# Interface Mutations in a Minibinder Against MbtK

The starting design was a 70-residue helical minibinder, modelled against the lysine N-acyltransferase MbtK from Actinomycetes.

Target sequence: MSIPATPSMTTVDDEITLTPVDPVRDVALIHSWVTQERAEFWGMREKSAEEVGEIYSYIDEQEHLAAYLASWQGTPWALFQTYDPFVDEIGQFYDRRPGDVGVHLLLAPGPRPAGLTAALLDFLPRWMFTDPRHQRVVLEPDVRNAKSIAVLGRIGADQAHVAQLPDKTAQFAFLTREAWATTP

Starting design: GILEDLLRKYGGDRDQAEEAIKRQQKSARRKMMAALEAGDDAAYQRYFRQFQRLVKALLRANPEFRALYR

The two are predicted to dock like this:
Amino acid sequence: MSIPATPSMTTVDDEITLTPVDPVRDVALIHSWVTQERAEFWGMREKSAEEVGEIYSYIDEQEHLAAYLASWQGTPWALFQTYDPFVDEIGQFYDRRPGDVGVHLLLAPGPRPAGLTAALLDFLPRWMFTDPRHQRVVLEPDVRNAKSIAVLGRIGADQAHVAQLPDKTAQFAFLTREAWATTP
Amino acid sequence: GILEDLLRKYGGDRDQAEEAIKRQQKSARRKMMAALEAGDDAAYQRYFRQFQRLVKALLRANPEFRALYR
């Protein structure tokens, strides 16, 4: 009798859920994440909880923006946001395509359960591509954000041009539906 | 500009000016996306530029929203 294979990422992956951010319910948690030094590139480090709540209420009101908490076993471990580049000002800095969707990801402070970061990085692109209108994920981390730049390689995103945005120097990168489908 | 005009309209009331900006954003976005769907590039570009001007006005009215553009 062969011994069963090592447990797969599917046990962690199958338990990941996305819940839309509720600006009242979730503000204390989000504030506790975004005000840490590790979240300096999220741009909210100096914000009060009230200010954070106002920002996520505005996002909730905008049809071209969305924010989610990614949870595992009922515990939130990531803040995941999407935007429409045909509305957002980021769209001025690259050649947009129909089916583009922009994303931002902030992981919860550590320590995280072993394997969870890898599971999130597998789950989130797969989740994005369940919507047939999404054809290409757009990422644009600050060139100084070494952790986010490393994520681009991990998910197989094609790194493109660098652009000067009003608030950062951004490394544009693209992950197409086709490229994701061929990643093991 | 847009913020100054709205403050004048609302007697210096910043909260009312901010809410007006948000209403105008919603209207501009709707028209922008309708123009995009219709293939009317000139109209799309006009409403896209209008939307970006409203974003700048919002950031001037309430700088905390700068975090949306990180």

Helices 2 and 3 of the binder gathered around a target loop bearing F86 and V87, and also reached target H64 and Y58. Helix 4 lay against the target helix containing Y58, where nonpolar I55 and I59 adjoin acidic E51 and E54. All structures and outcomes described here came from computation, not from experiment. Residues belong to the binder unless attributed to the target.

## 1. Y69F

Y69, in the C-terminal loop, rested against target E89. Its mutation to phenylalanine was predicted to be binding-neutral, and the starting design was retained. F69 kept the same contact, suggesting that the hydroxyl contributed little in this background.

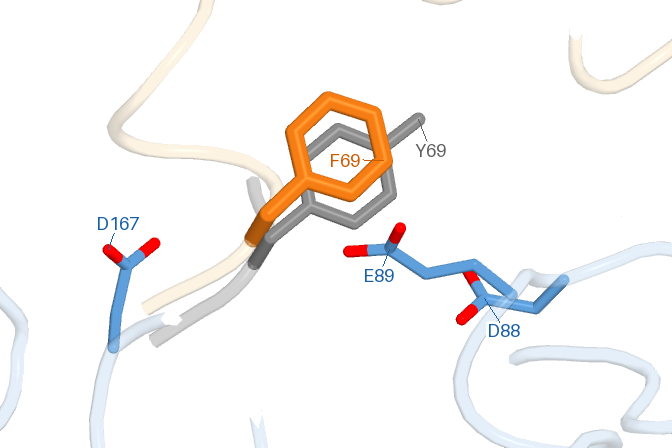
Y69F near target D88, E89 and D167, with the old side chain in gray, the new in orange and target residues in blue. These views use one predicted model apiece and draw its polar contacts as dashes; a bond that most other predictions lack is treated as absent in the text.

## 2. Y44M

Y44, on helix 3, hydrogen-bonded to the backbone of target F86 and to target R96, against which it also lay. Y44M yielded a far looser predicted binder and was discarded. The design could not be placed reliably on the target. Methionine lacks both ring and hydroxyl, so either loss may have mattered.

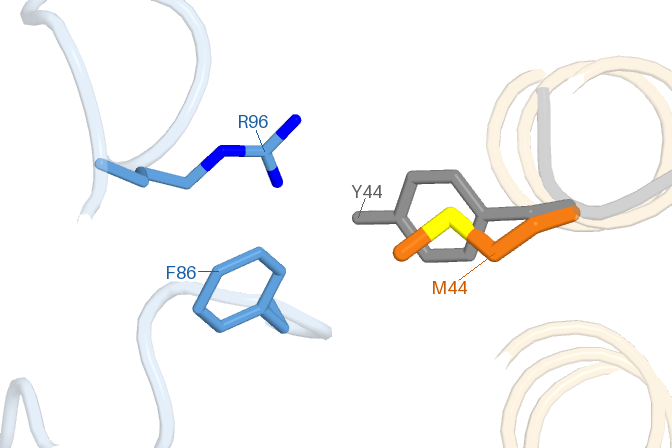
Y44M laid onto the earlier pose, with target F86 and R96.

## 3. R29L

R29, on helix 2, lay across target H64 and V87. For this binder, R29L greatly hindered predicted binding and was not kept. No dependable model of the complex emerged. A shorter, wholly nonpolar side chain may be ill suited to this partly polar surface.

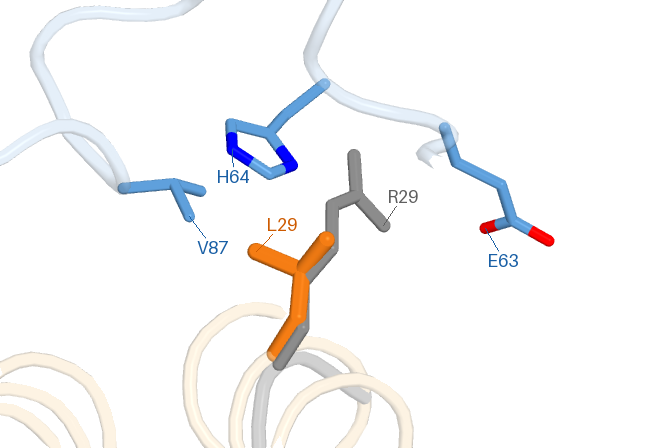
R29L laid onto the earlier pose, with target E63, H64 and V87.

## 4. L68V

L68, on helix 4, contacted the hydrophobic patch of target I55, Y58 and I59. Relative to the starting design, L68V made the computed interaction stronger, giving the best design so far. V68 retained target Y58 and I59 but no longer reached I55. The contacts alone did not explain the gain, although a compact side chain may have let the helix settle more comfortably.

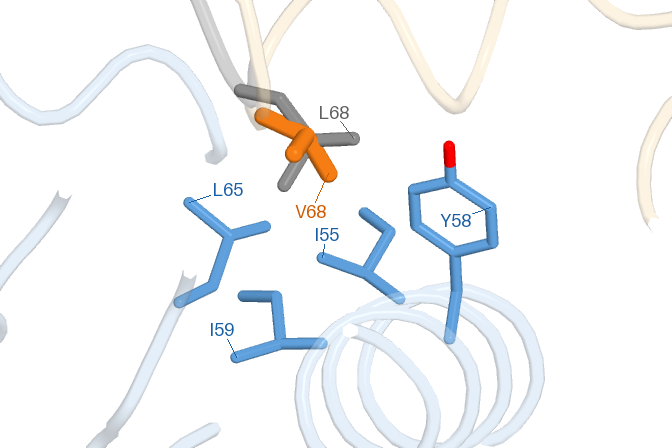
L68V with target I55, Y58, I59 and L65.

## 5. Q52R

Q52, on helix 3, hydrogen-bonded to the backbone of target V87 and touched target E89. Once Q52R was introduced, the binder became much weaker in prediction, so glutamine stayed. The bound arrangement was uncertain. Despite the acidic residues nearby, the longer arginine probably could not reproduce the geometry of the backbone hydrogen bond.

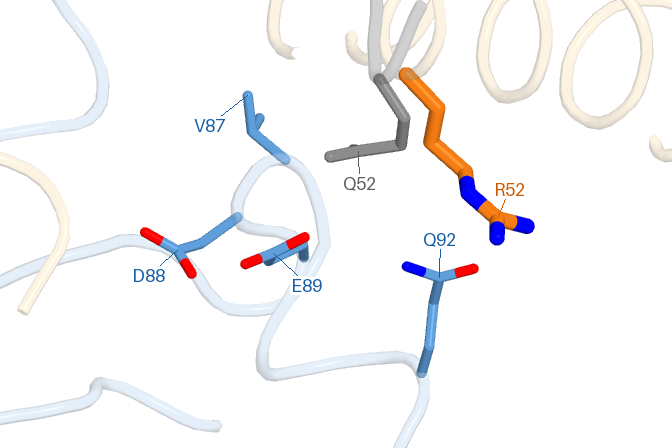
Q52R laid onto the earlier pose, with target V87, D88, E89 and Q92.

## 6. R29Y

In the best design so far, R29 hydrogen-bonded to target Q62 and still covered target H64 and V87. Carrying R29Y, the binder was expected to bind more strongly, and the mutation was carried forward with L68V. Y29 gave up that hydrogen bond but lay against target E63, H64 and V87, while Y69 gained a hydrogen bond to target H64. The broad ring plausibly fitted these loops better than flexible arginine.

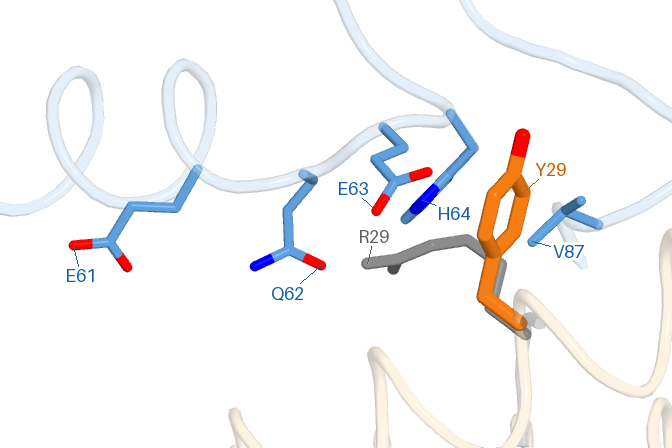
R29Y with target E61, Q62, E63, H64 and V87.

## 7. Y29N

The newly installed Y29, spanning target E63, H64 and V87, was changed to asparagine. Y29N was a large loss for predicted binding, and tyrosine remained. Modelling gave no trustworthy placement. Together with the leucine result, this suggested that the position needed reach, which polarity alone could not replace.

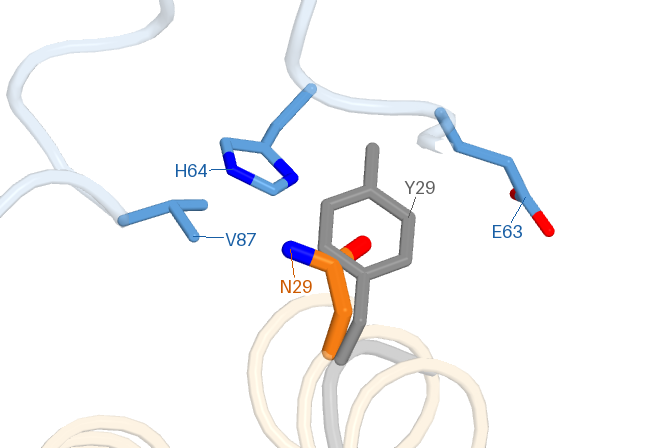
Y29N laid onto the earlier pose, with target E63, H64 and V87.

## 8. R66E

R66, on helix 4, only grazed target D167. R66E yielded a binder computed to be about equivalent to the best design so far, and was not adopted. E66 made no persistent contact with the target, so the position was probably too peripheral for charge reversal to matter.

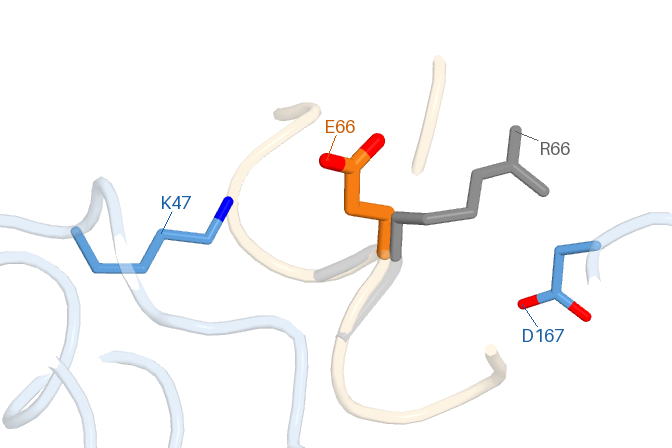
R66E with target K47 and D167.

## 9. L36M

L36, on helix 2, leaned on target F86. For this binder, L36M was modelled as binding-neutral, and leucine was retained. M36 met the same ring, which apparently accepted either of these similarly sized hydrophobic partners.

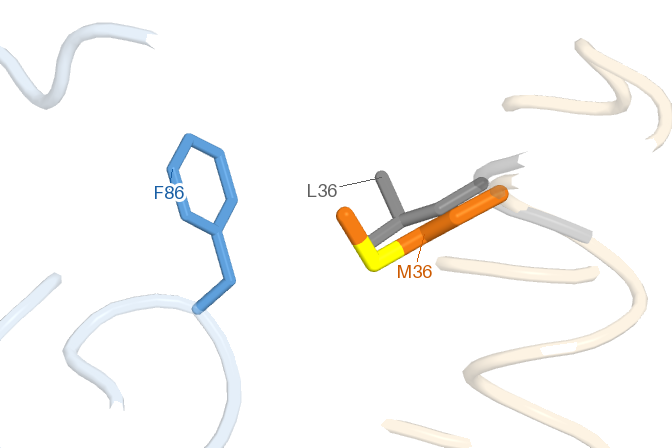
L36M with target F86.

## 10. V68N

V68 sat against target Y58 and I59. Relative to the best design so far, V68N made the predicted interaction far weaker and was rejected. N68 instead contacted and hydrogen-bonded to target D167. K22 gained a salt bridge with target E61 but left target Y58, Y29 left target H64, and Y69 lost a hydrogen bond to target Y58. The new polar interactions seemingly could not compensate for disrupted packing around the hydrophobic patch.

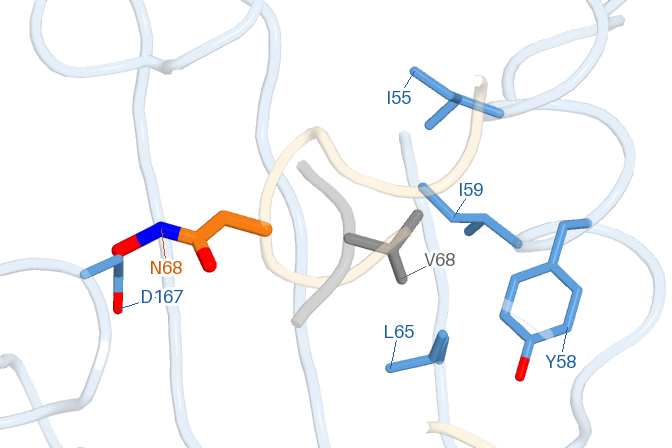
V68N with target I55, Y58, I59, L65 and D167.

## 11. L58V

Binder L58, on helix 3, touched target Y58. With L58V introduced, predicted binding became neither tighter nor weaker, and leucine stayed. V58 preserved the contact. K22 shifted from target Y58 to a salt bridge with target E61, and Q25 gained a hydrogen bond to target Q62, while E64 left target E54 and Y69 lost its bond to target H64. These changes may have roughly cancelled.

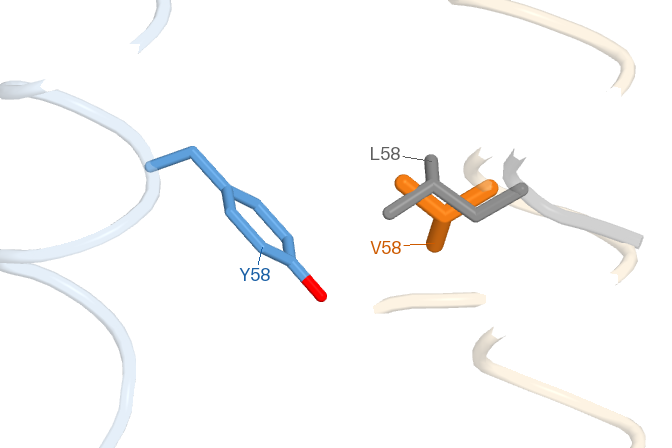
Binder L58V with target Y58.

## 12. Y44E

Y44 now lay against target F86, keeping its hydrogen bonds to that residue's backbone and to target R96. Carrying Y44E, the binder was expected to be weaker than the best design so far, and was set aside. E44 merely brushed target F86 and formed no salt bridge with target R96. Despite gains elsewhere, including a hydrogen bond from Y29 to target D84, L36 lost target F86 and Q52 lost target E89. Like methionine, glutamate probably could not replace a ring tipped with a hydroxyl.

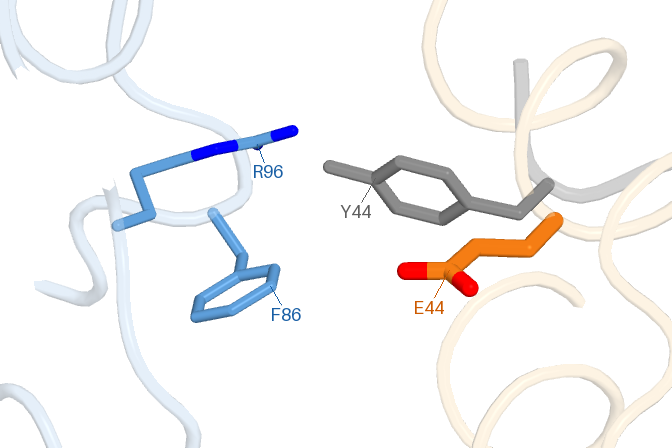
Y44E with target F86 and R96.

## 13. K22G

K22, on helix 2, ran alongside target Y58. K22G was a loss for computed binding and was not carried forward. G22 had no lasting target contact, E64 parted from target E54, and Y69 lost its hydrogen bond to target H64. Removing lysine's aliphatic stem probably cost packing, and glycine may also have loosened the helix.

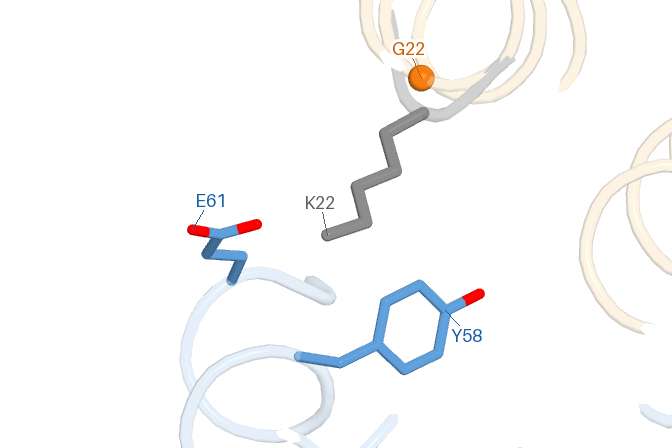
K22G with target Y58 and E61.

## 14. F48L

F48, on helix 3, contacted target F86, V87 and Q92. F48L yielded a binder predicted to be on a par with the best design so far, which stood unchanged. L48 retained only target V87, and L36 and Y44 both lost their hold on target F86. New interactions may have compensated: a backbone hydrogen bond between K22 and target Q62, K26 against target E63, and a hydrogen bond from Y29 to target D84.

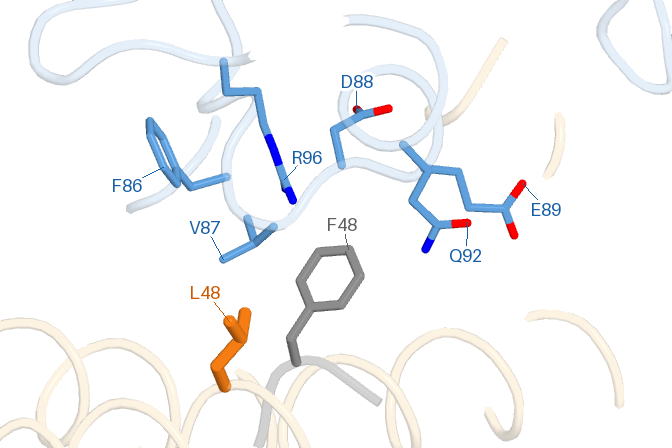
F48L with target F86, V87, D88, E89, Q92 and R96.

## 15. E64I

E64, on helix 4, lay against target E51 and E54, which shared its negative charge. For this binder, E64I helped predicted binding and joined L68V and R29Y. I64 kept those contacts and added target K47 and I55. Relief of repulsion and added nonpolar packing probably both contributed, even though E18 now approached the like charge of target E54.

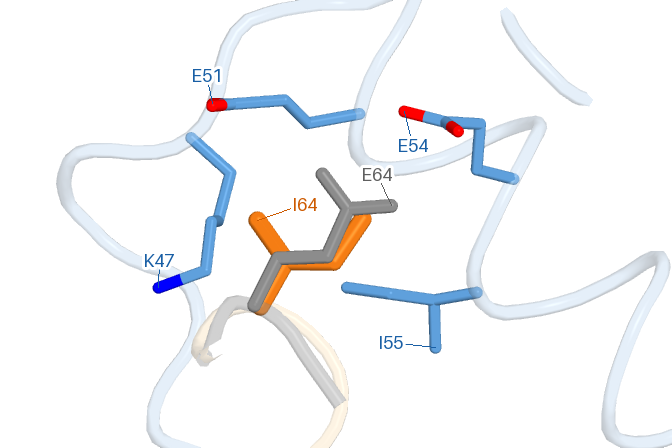
E64I with target K47, E51, E54 and I55.

## 16. F51I

F51, on helix 3, bridged target H64 and V87. Relative to the best design so far, F51I made the modelled interaction weaker, and phenylalanine was kept. I51 reached only target V87, from which M32 and M33 withdrew, while L36 left target F86. Q25 gained packing against target Y58 and K26 against target E63, but E19 neared the like-charged target E61. The aromatic ring may therefore have helped seat both helices on the target loop.

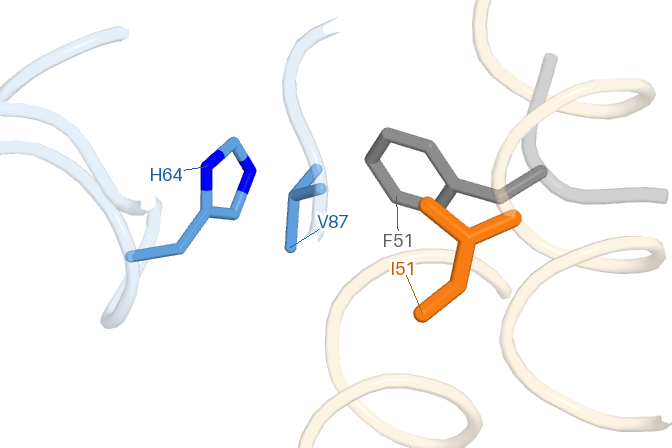
F51I with target H64 and V87.

## The resulting design and the target's preferences

The best design overall combined R29Y, E64I and L68V, and was predicted to bind far better than the starting design, with a confidently modelled interface.

Final design: GILEDLLRKYGGDRDQAEEAIKRQQKSAYRKMMAALEAGDDAAYQRYFRQFQRLVKALLRANPIFRAVYR

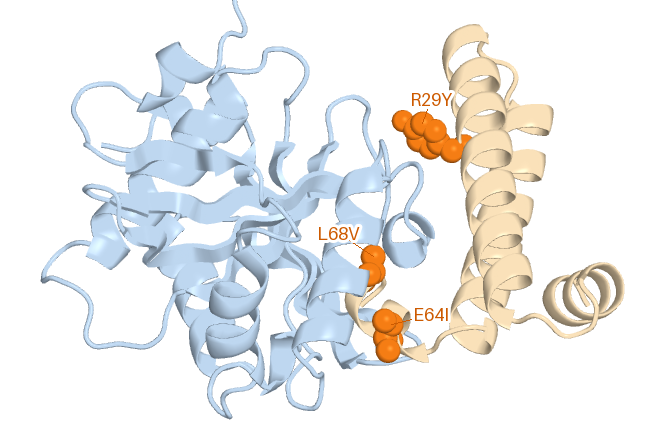
The final complex, with the target in pale blue, the binder in pale orange and side chains differing from the start as orange spheres.

Around the target loops bearing H64, F86 and V87, the predictions favored aromatic packing and hydrogen bonds to the backbone: tyrosine at binder positions 29 and 44, phenylalanine at 51 and glutamine at 52. Along the target helix, they favored compact, nonpolar valine at 68, isoleucine at 64, and lysine over glycine at 22. Positions 36, 48 and 58 each tolerated another hydrophobic residue, and 66 tolerated charge reversal. The hydroxyl of Y69 appeared dispensable at first, but was not retested after it came to hydrogen-bond with target Y58 and H64.

The predictions disfavored shorter side chains at 29, loss of the ring at 44 or 51, polar asparagine at 68, and a negative charge at 64 facing the target's glutamates. They also weighed against trading a backbone hydrogen bond at 44 or 52 for a seemingly complementary charge.